# Shaping a minibinder against fungal eIF5A

The surface covered by this binder lies on fungal eukaryotic translation initiation factor 5A (eIF5A). It consists of beta strands and nearby loops, where hydrophobic isoleucines sit among lysines, acidic residues and small polar side chains.

Target sequence: MSDHEEDQHQVEAQGSSGASLTFPMQCSGLRKNGHVVIKGRPCKIVDMSTSKTGKHGHAKVHLVAIDIFTGKKLEDISPSTHNMDVPNVKRTEYTLMDIDDDFLNLLNADGTPKDDVKVPEGEIGAQIKKEFAEGKELTITVVAAMGEEQAIAVRAVSGN

Starting minibinder, 93 residues: SNEEELSEEEREERNREKAKQYLEKLRKMKEEGKYDKDEIWEIFYALLLMYPDEEELYNKLFKIFDRLKKGEGTLKELVEETIEVLEEFLASQ

Predicted complex (target, then binder):
């Protein structure tokens, strides 16, 4: 009955399941603007549609989603009762202390440093560099999912 | 009446042609021994979307697709199984 590969998978799932970066949800429980894993990528759902096979068929869900880090569009189709993986997506705000060699030197609210986030490409990265060079106190929003992180927003702390 | 029947038959013929094209792509992968997970994923996505009303075909294809998503089995094994499923389906048409 037992298979070596199945035993190995069970051991990994049960022995290390507390480190899981995703959780299961029935496809029917997904919602637009929620998250789902497609092709191993954490994605934000931008469109959903449901079709039913024949009069007695089961509902099938068509998902269109955007990779939250690369911006690539990904699509998937699954029965509504099938379990999908949903990434745990965390958004954290940090104070920007310095920019060193294209990395953001960030400060947690508790005062601990975080220096492993790159300056993002594009407009957000340019804005961060410009406003920091202007001497502004900046708050950086970093999104994290499935072992990846990216700065996605910047705002100046109000001087009021 | 006749126009609607021809349109429906024409849609089914188009789907058969596309399914044969996908079968040929899978056969080429097997012949060359070169398997691209992204291309295989796109083939499954297209087939499952094309045949929502063919419950038996859909269930067989989705079982293989689910293994692809989970990384269970080799791409060679999954492609070979898919070829068999498609050949059986097209022969029944």
């Amino acid at each position: 009955m037992s298979d070596h590969e199945e035993d190995q998978h069970q051991v990994e799932a049960q022995g290390s399941s507390g480190a899981s970066l995703t959780f299961p949800m029935q496809c029917s429980g997904l919602r637009k603007n929620g998250h789902v894993v497609i092709k191993g990528r954490p994605c934000k759902i931008v469109d959903m549609s449901t079709s039913k096979t024949g009069k007695h068929g089961h509902a099938k869900v068509h998902l269109v989603a955007i990779d939250i880090f690369t911006g690539k569009k990904l699509e998937d189709i699954s029965p509504s009762t099938h379990n999908m993986d949903v990434p745990n997506v965390k958004r954290t705000e940090y104070t920007l202390m310095d920019i060193d060699d294209d990395f953001l030197n960030l400060l947690n609210a508790d005062g601990t440093p975080k220096d492993d986030v790159k300056v993002p490409e594009g407009e957000i990265g340019a804005q961060i560099k410009k406003e920091f060079a202007e001497g502004k106190e900046l708050t950086i929003t970093v999104v994290a999912a499935m072992g990846e992180e990216q700065a996605i927003a910047v705002r100046a702390v109000s001087g009021n | 009446s006749n126009e609607e029947e021809l349109s429906e038959e024409e849609r089914e013929e188009r789907n058969r042609e596309k399914a044969k094209q996908y079968l040929e792509k899978l056969r080429k992968m097997k012949e060359e021994g070169k398997y691209d997970k992204d291309e295989i994923w796109e083939i499954f996505y297209a087939l499952l979307l094309m045949y929502p009303d063919e419950e038996e075909l859909y269930n067989k294809l989705f079982k293989i697709f689910d293994r692809l998503k989970k990384g269970e089995g080799t791409l060679k094994e999954l492609v070979e199984e898919t070829i068999e499923v498609l050949e059986e389906f097209l022969a029944s048409q």

All structures here are generated by computation, and all effects on binding are predicted from them rather than measured. Every mutation is in the binder, and each variant is built on and compared with the best design so far. The starting design has no reliable placement on the target.

## Lysine 69 to tyrosine

The lysine 69 to tyrosine variant's predicted affinity is lower than that of the starting design. Neither design docks convincingly, so contacts cannot explain the effect of this helix 3 mutation. Lysine stays.

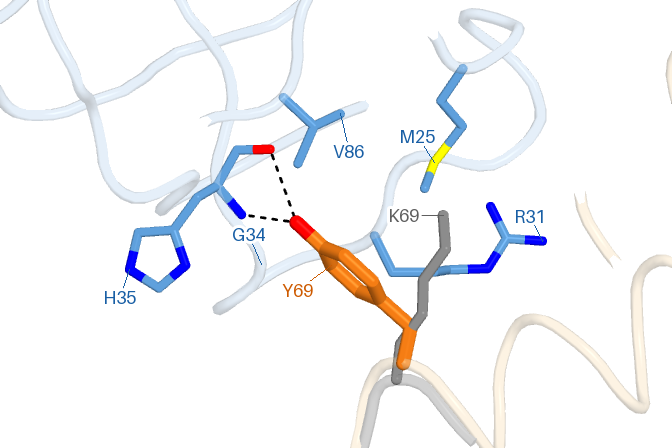
Lysine 69 to tyrosine, with the old binder laid onto the new pose, the old side chain gray, the new one orange and target residues, including Arg31 and His35, blue. Each close-up shows one of several predicted models, with close polar atoms joined by dashes; a bond that most other predictions lack is treated as absent in the text.

## Lysine 37 to phenylalanine

The short version for lysine 37 to phenylalanine: much better predicted binding. The binder now takes a defined position, with this helix 2 residue against target Lys39. Plausibly, the mutation removes repulsion between two lysines and offers a ring to the target lysine's hydrocarbon stem. Phe37 is carried forward.

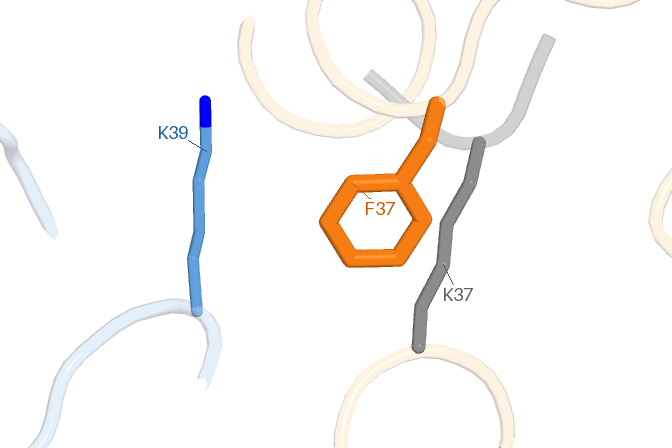
Lysine 37 to phenylalanine, beside target Lys39.

## Tyrosine 58 to histidine

For binding to the target, tyrosine 58 to histidine is predicted to be very harmful. The tyrosine, in helix 3, rests against target Lys60, whereas the histidine variant has no dependable pose. A smaller, more polar ring probably covers the lysine less well.

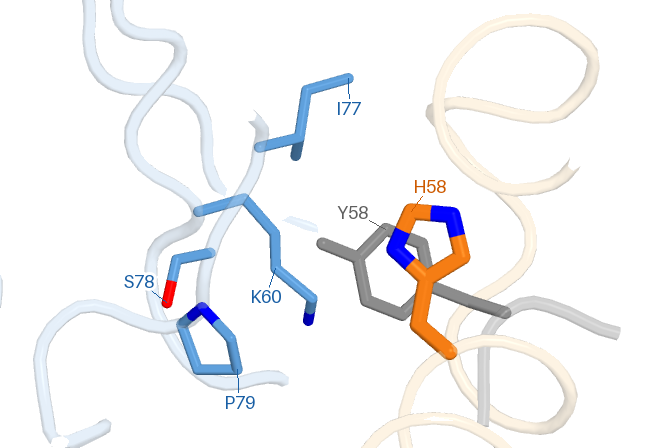
Tyrosine 58 to histidine, near target Lys60, Ile77, Ser78 and Pro79.

## Aspartate 53 to lysine and aspartate 66 to serine

In the model, the variant with aspartate 53 to lysine and aspartate 66 to serine performs far worse than the best design so far. Binder Asp53, in a loop, grazes target Thr53, and Asp66 in helix 3 hydrogen bonds to target His82. With both replaced, docking becomes uncertain. Added positive charge near target lysines, the lost bond, or both may be responsible.

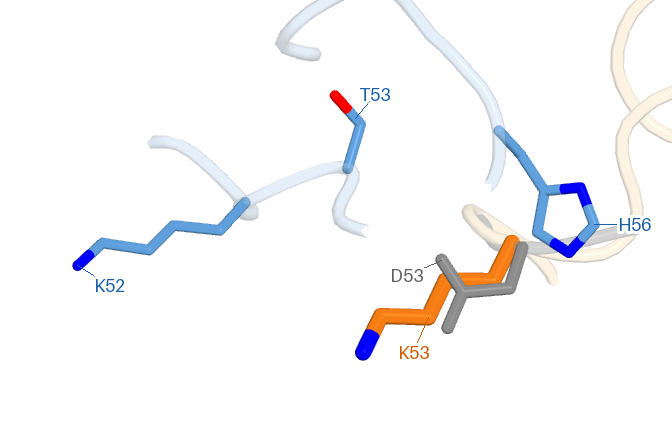
Aspartate 53 to lysine, laid onto the earlier pose, with target Lys52, Thr53 and His56.

## Asparagine 2 to serine

The computed binding outcome for asparagine 2 to serine is a wash. Neither residue at this helix 1 position keeps contact with the target. Elsewhere, binder Glu42 gains a salt bridge to target Lys39 and binder Pro52 meets target Thr53, without evident benefit. The mutation is not kept.

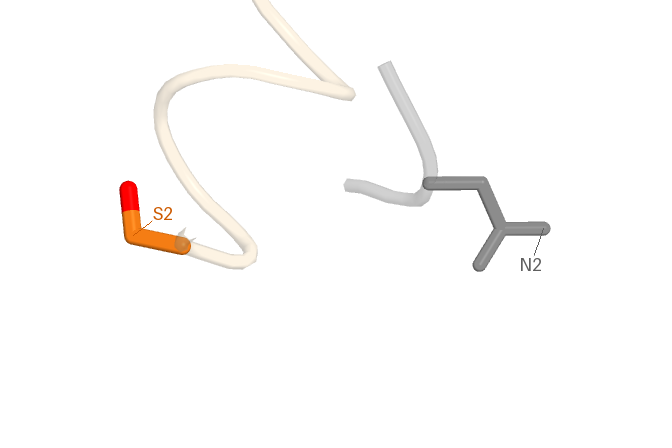
Asparagine 2 to serine, with the old binder laid onto the new pose and no target residue close enough to draw.

## Phenylalanine 37 to lysine and tyrosine 58 to serine

With phenylalanine 37 to lysine and tyrosine 58 to serine, the binder is expected to bind much less tightly. These positions lose their contacts with target Lys39 and Lys60, respectively. Binder Phe62 shifts from target His82 to Lys60 and Ile77, apparently without making up for the missing rings.

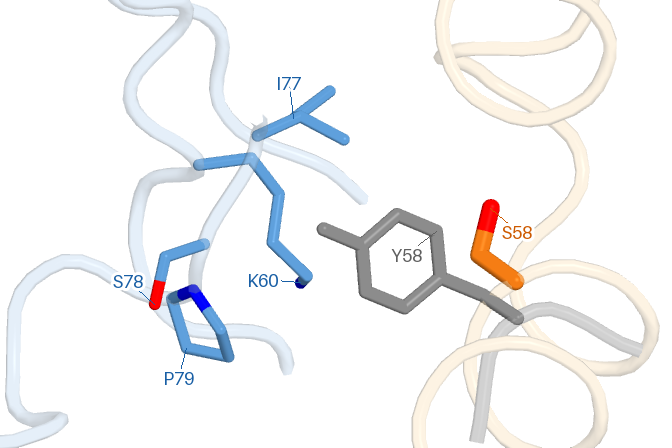
Tyrosine 58 to serine, near target Lys60, Ile77, Ser78 and Pro79.

## Phenylalanines 62 and 65 to leucine

Changing phenylalanines 62 and 65 to leucine gives a far lower predicted affinity. In helix 3, Phe62 lies against target Ser78, Pro79 and His82, while Phe65 only brushes target Asp76 and Ile77. The variant has no settled placement. Smaller side chains may fill this space poorly, though the pair does not show which matters.

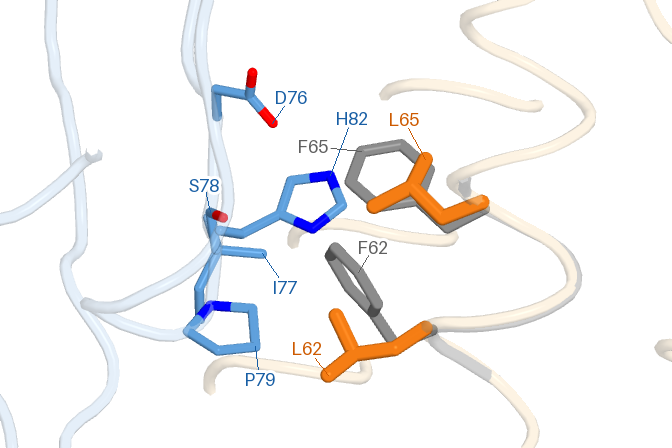
Phenylalanines 62 and 65 to leucine, laid onto the earlier pose, with target Asp76 through Pro79 and His82.

## Phenylalanine 37 to lysine and phenylalanine 65 to tyrosine

The prediction for phenylalanine 37 to lysine with phenylalanine 65 to tyrosine: likely worse binding. The tyrosine gains a hydrogen bond to target Asp76, but position 37 lets go of target Lys39, and binder Trp41 loses its packing against target Ile38 and Asp76. Given its earlier effect alone, position 37 is the likelier cause.

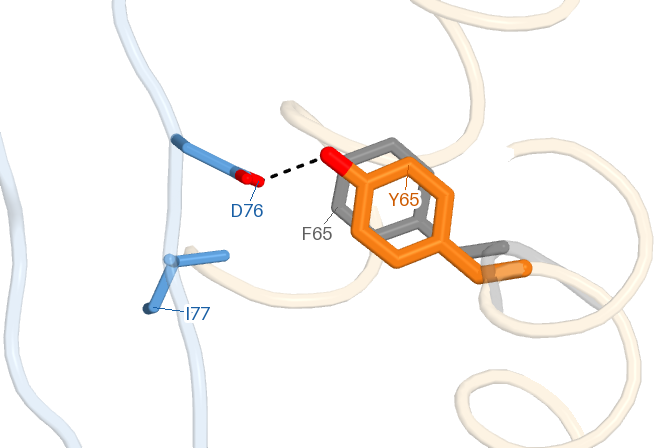
Phenylalanine 65 to tyrosine, beside target Asp76 and Ile77.

## Tyrosine 45 to valine and asparagine 59 to aspartate

For modelled binding, tyrosine 45 to valine with asparagine 59 to aspartate is beneficial. In helix 2, Tyr45 hydrogen bonds to target Glu75 and lies across Glu75, Asp76 and Ile77; valine keeps only the packing against Glu75. Position 59, in helix 3, has no lasting target contact before or after. Binder Phe62 also loses target Ser78, and binder Asp66 its bond to target His82.

These losses do not explain the improvement, and neither mutation can be credited alone. Both are carried forward.

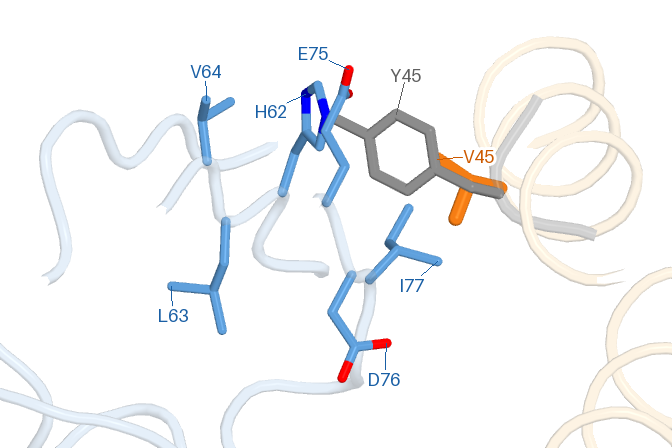
Tyrosine 45 to valine, near target His62, Glu75, Asp76 and Ile77.

## Leucine 48 to arginine and lysine 69 to arginine

The predicted outcome for leucine 48 to arginine with lysine 69 to arginine is a large loss. Leu48, in helix 2, presses on target Ile77, while binder Lys69 forms a salt bridge with target Asp76 and a hydrogen bond to the Ile77 backbone. The variant cannot be placed reliably. Position 69 keeps its charge, so the new charge beside the hydrophobic isoleucine is the stronger suspect.

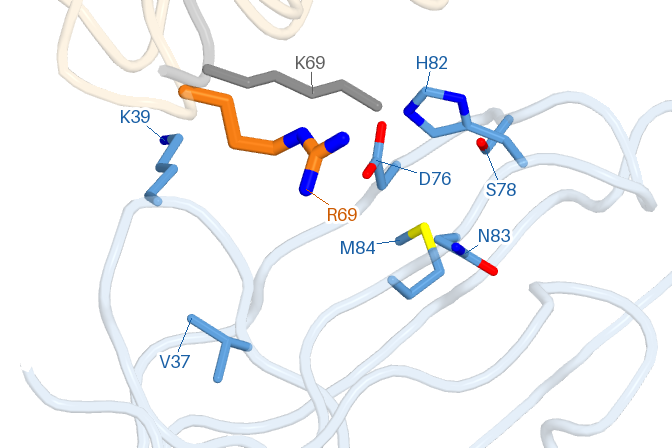
Lysine 69 to arginine, with nearby target residues including Asp76, Ser78 and His82.

## Aspartate 38 to asparagine and phenylalanine 62 to leucine

With aspartate 38 to asparagine and phenylalanine 62 to leucine, the binder is expected to bind about as tightly as before. Position 38, in helix 2, trades salt bridges with target Lys39 and Lys72 for a hydrogen bond to Lys39. Position 62 keeps target Pro79 but loses His82.

Leucine thus seems tolerable at 62, which points to position 65 in the earlier double leucine variant, although the backgrounds differ. Neither mutation is kept.

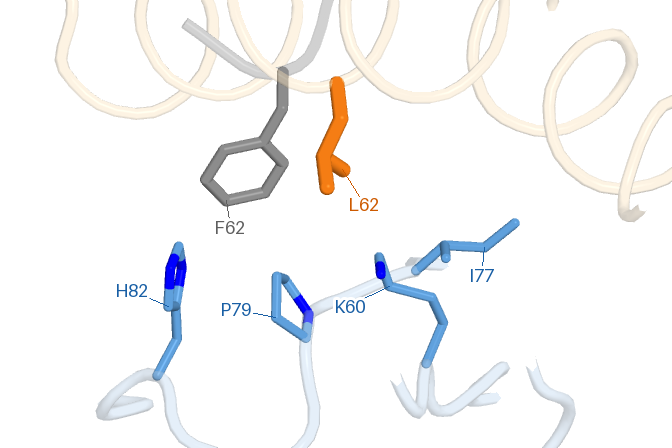
Phenylalanine 62 to leucine, near target Lys60, Ile77, Pro79 and His82.

## Leucine 48 to lysine and leucine 49 to proline

The variant with leucine 48 to lysine and leucine 49 to proline has a much lower computed affinity. Both helix 2 leucines touch target Ile77, and Leu49 also reaches target His62. Without them, no convincing pose emerges. Lysine brings charge to a hydrophobic contact and proline can distort a helix, so either could be responsible.

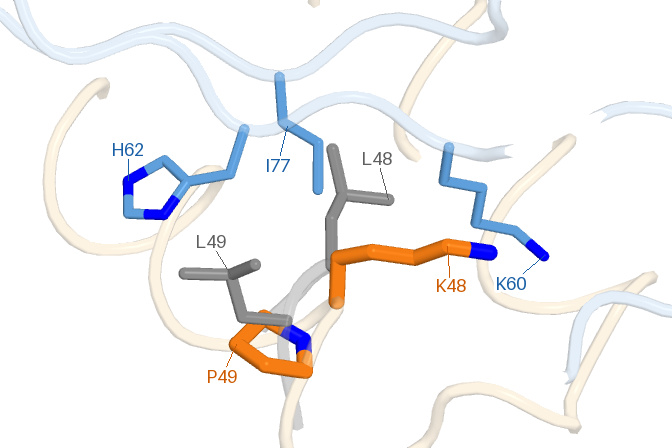
Leucine 48 to lysine and leucine 49 to proline, laid onto the earlier pose, with target Lys60, His62 and Ile77.

## Aspartate 53 to asparagine and phenylalanine 62 to glutamate

The short version for aspartate 53 to asparagine with phenylalanine 62 to glutamate: better predicted binding. Position 53 goes from skimming target Thr53 and Gly54 to hydrogen bonding with the Gly54 backbone. Position 62 exchanges packing against target Pro79 and His82 for a salt bridge with target Lys60, and binder Glu55 settles against target Gly54. Either new polar pairing could account for the gain, and both mutations are carried forward.

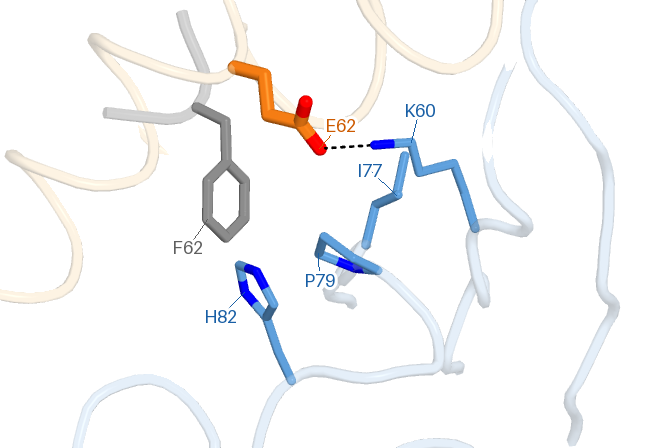
Phenylalanine 62 to glutamate, near target Lys60, Ile77, Pro79 and His82.

## Tyrosine 58 to phenylalanine and glutamate 62 to arginine

Tyrosine 58 to phenylalanine with glutamate 62 to arginine is predicted to harm binding greatly. Position 58 keeps target Lys60 but loses Thr53. Arginine gives up the Lys60 salt bridge, instead lying against target Ser78 and hydrogen bonding to it and the Ile77 backbone. Binder Val45 and Lys69 lose contact with target Ile77, and binder Glu55 moves from target Gly54 to His56 and Gly57. Charge reversal near Lys60 is a plausible cause, but the missing hydroxyl may contribute.

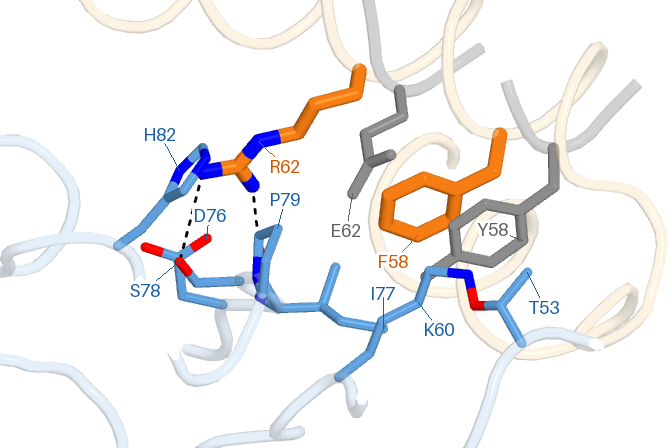
Glutamate 62 to arginine and tyrosine 58 to phenylalanine, with target residues including Thr53, Lys60, Ile77 and Ser78.

## Aspartate 38 to tryptophan and valine 45 to asparagine

Against the target, the variant with aspartate 38 to tryptophan and valine 45 to asparagine is predicted to perform far worse. Binder Asp38 pairs with target Lys39, and binder Val45 sits against target Glu75 and Ile77. Once they are replaced, the pose is uncertain. A bulky ring in place of a salt bridge, or an amide beside the isoleucine, may fit poorly.

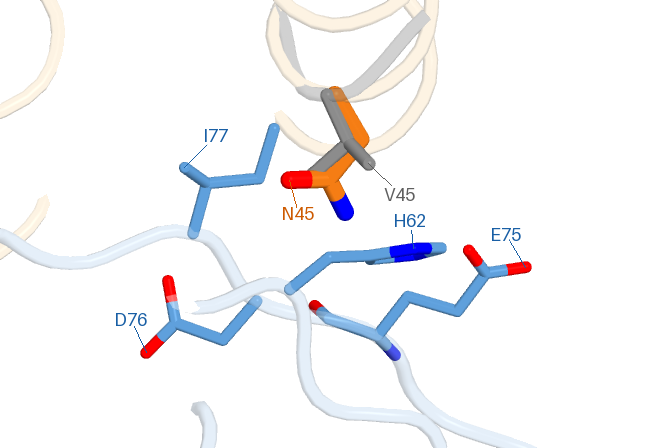
Valine 45 to asparagine, laid onto the earlier pose, with target His62, Glu75, Asp76 and Ile77.

## Leucine 49 to phenylalanine

The modelled binding outcome for leucine 49 to phenylalanine is a loss. The ring retains target His62 but not Ile77. Although binder Val45 gains target Asp76, binder Glu55, Tyr58 and Glu62 lose their contacts with target Gly54, Thr53 and Lys60, respectively. The larger side chain seems to nudge helix 3 out of position.

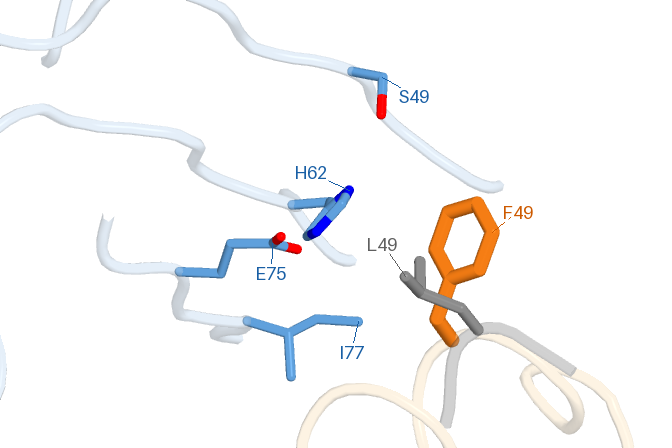
Leucine 49 to phenylalanine, near target Ser49, His62, Glu75 and Ile77.

## Phenylalanine 65 to tryptophan

With phenylalanine 65 to tryptophan, the binder is expected to bind about as tightly as the best design so far. Glancing contact with target Asp76 and Ile77 gives way to a hydrogen bond with the Ile77 backbone. That bond may only repay the cost of displacing water. Phenylalanine stays.

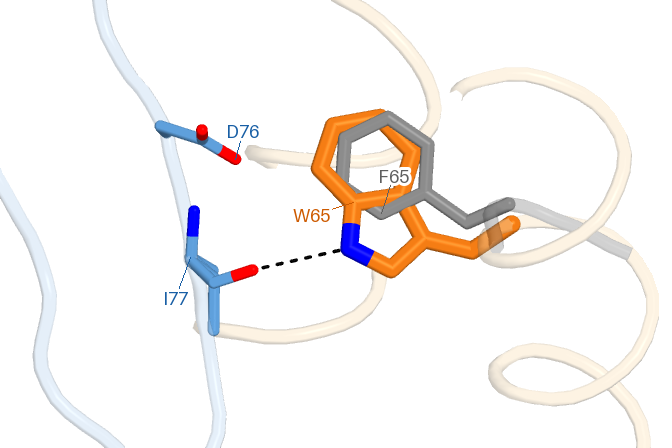
Phenylalanine 65 to tryptophan, beside target Asp76 and Ile77.

## Tryptophan 41 to tyrosine

The tryptophan 41 to tyrosine variant's predicted affinity is far lower. The tryptophan, in helix 2, spans target Ile38, Lys39 and Asp76 and hydrogen bonds to the target's Glu75 backbone. Tyrosine keeps that bond and adds one to Asp76, but lies against only Lys39. Broad packing appears to be worth more here than an extra hydrogen bond.

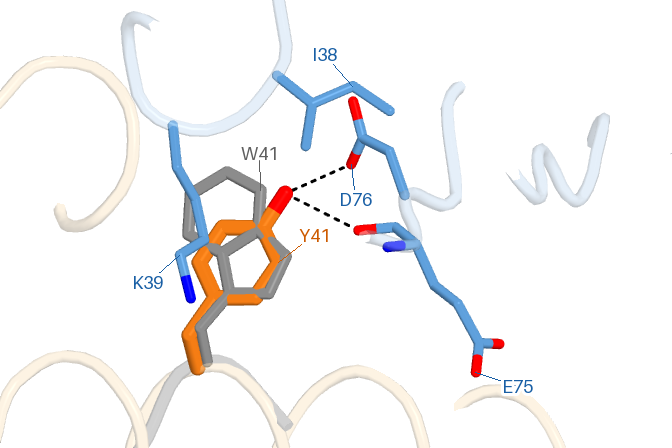
Tryptophan 41 to tyrosine, near target Ile38, Lys39, Glu75 and Asp76.

## The final design and what the target wants

The best design overall carries lysine 37 to phenylalanine, tyrosine 45 to valine, aspartate 53 to asparagine, asparagine 59 to aspartate and phenylalanine 62 to glutamate. It is predicted to bind far better than the starting design, through a confidently modelled interface.

Final sequence: SNEEELSEEEREERNREKAKQYLEKLRKMKEEGKYDFDEIWEIFVALLLMYPNEEELYDKLEKIFDRLKKGEGTLKELVEETIEVLEEFLASQ

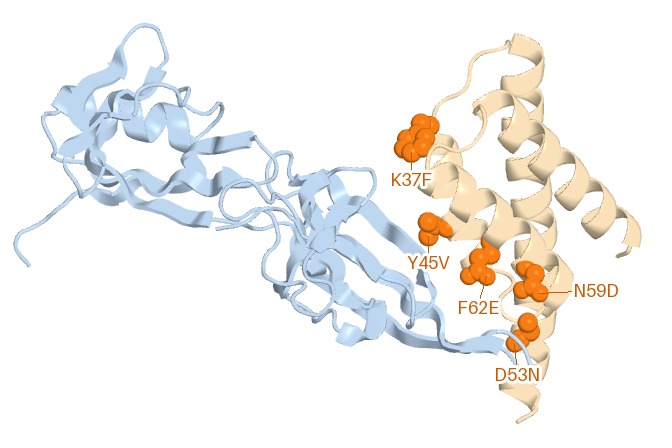
The final complex, with the target pale blue, the binder pale orange and side chains that differ from the start as orange spheres.

The predictions favor a binder whose helix 2 presents a largely hydrophobic face. Binder Phe37 and Trp41 lay aromatic rings against target Lys39 and its neighbours, and each is supported by a single mutation. Binder Val45, Leu48 and Leu49 surround target Ile77 with modest aliphatic side chains, while Tyr58 in helix 3 covers target Thr53 and Lys60.

Around this core, the predictions favor complementary polar groups: binder Asp38 for target Lys39, binder Glu62 for target Lys60, binder Lys69 for target Asp76, and binder Asn53 for the target's Gly54 backbone. Their individual worth is less certain, because the evidence comes mostly from paired mutations.

The modelled results argue against shrinking the rings at binder positions 41 and 58, enlarging Leu49, putting charge or proline in place of the leucines that meet target Ile77, and setting positive side chains opposite target lysines. On this surface, an added hydrogen bond is no assurance of better predicted binding, especially when it costs packing.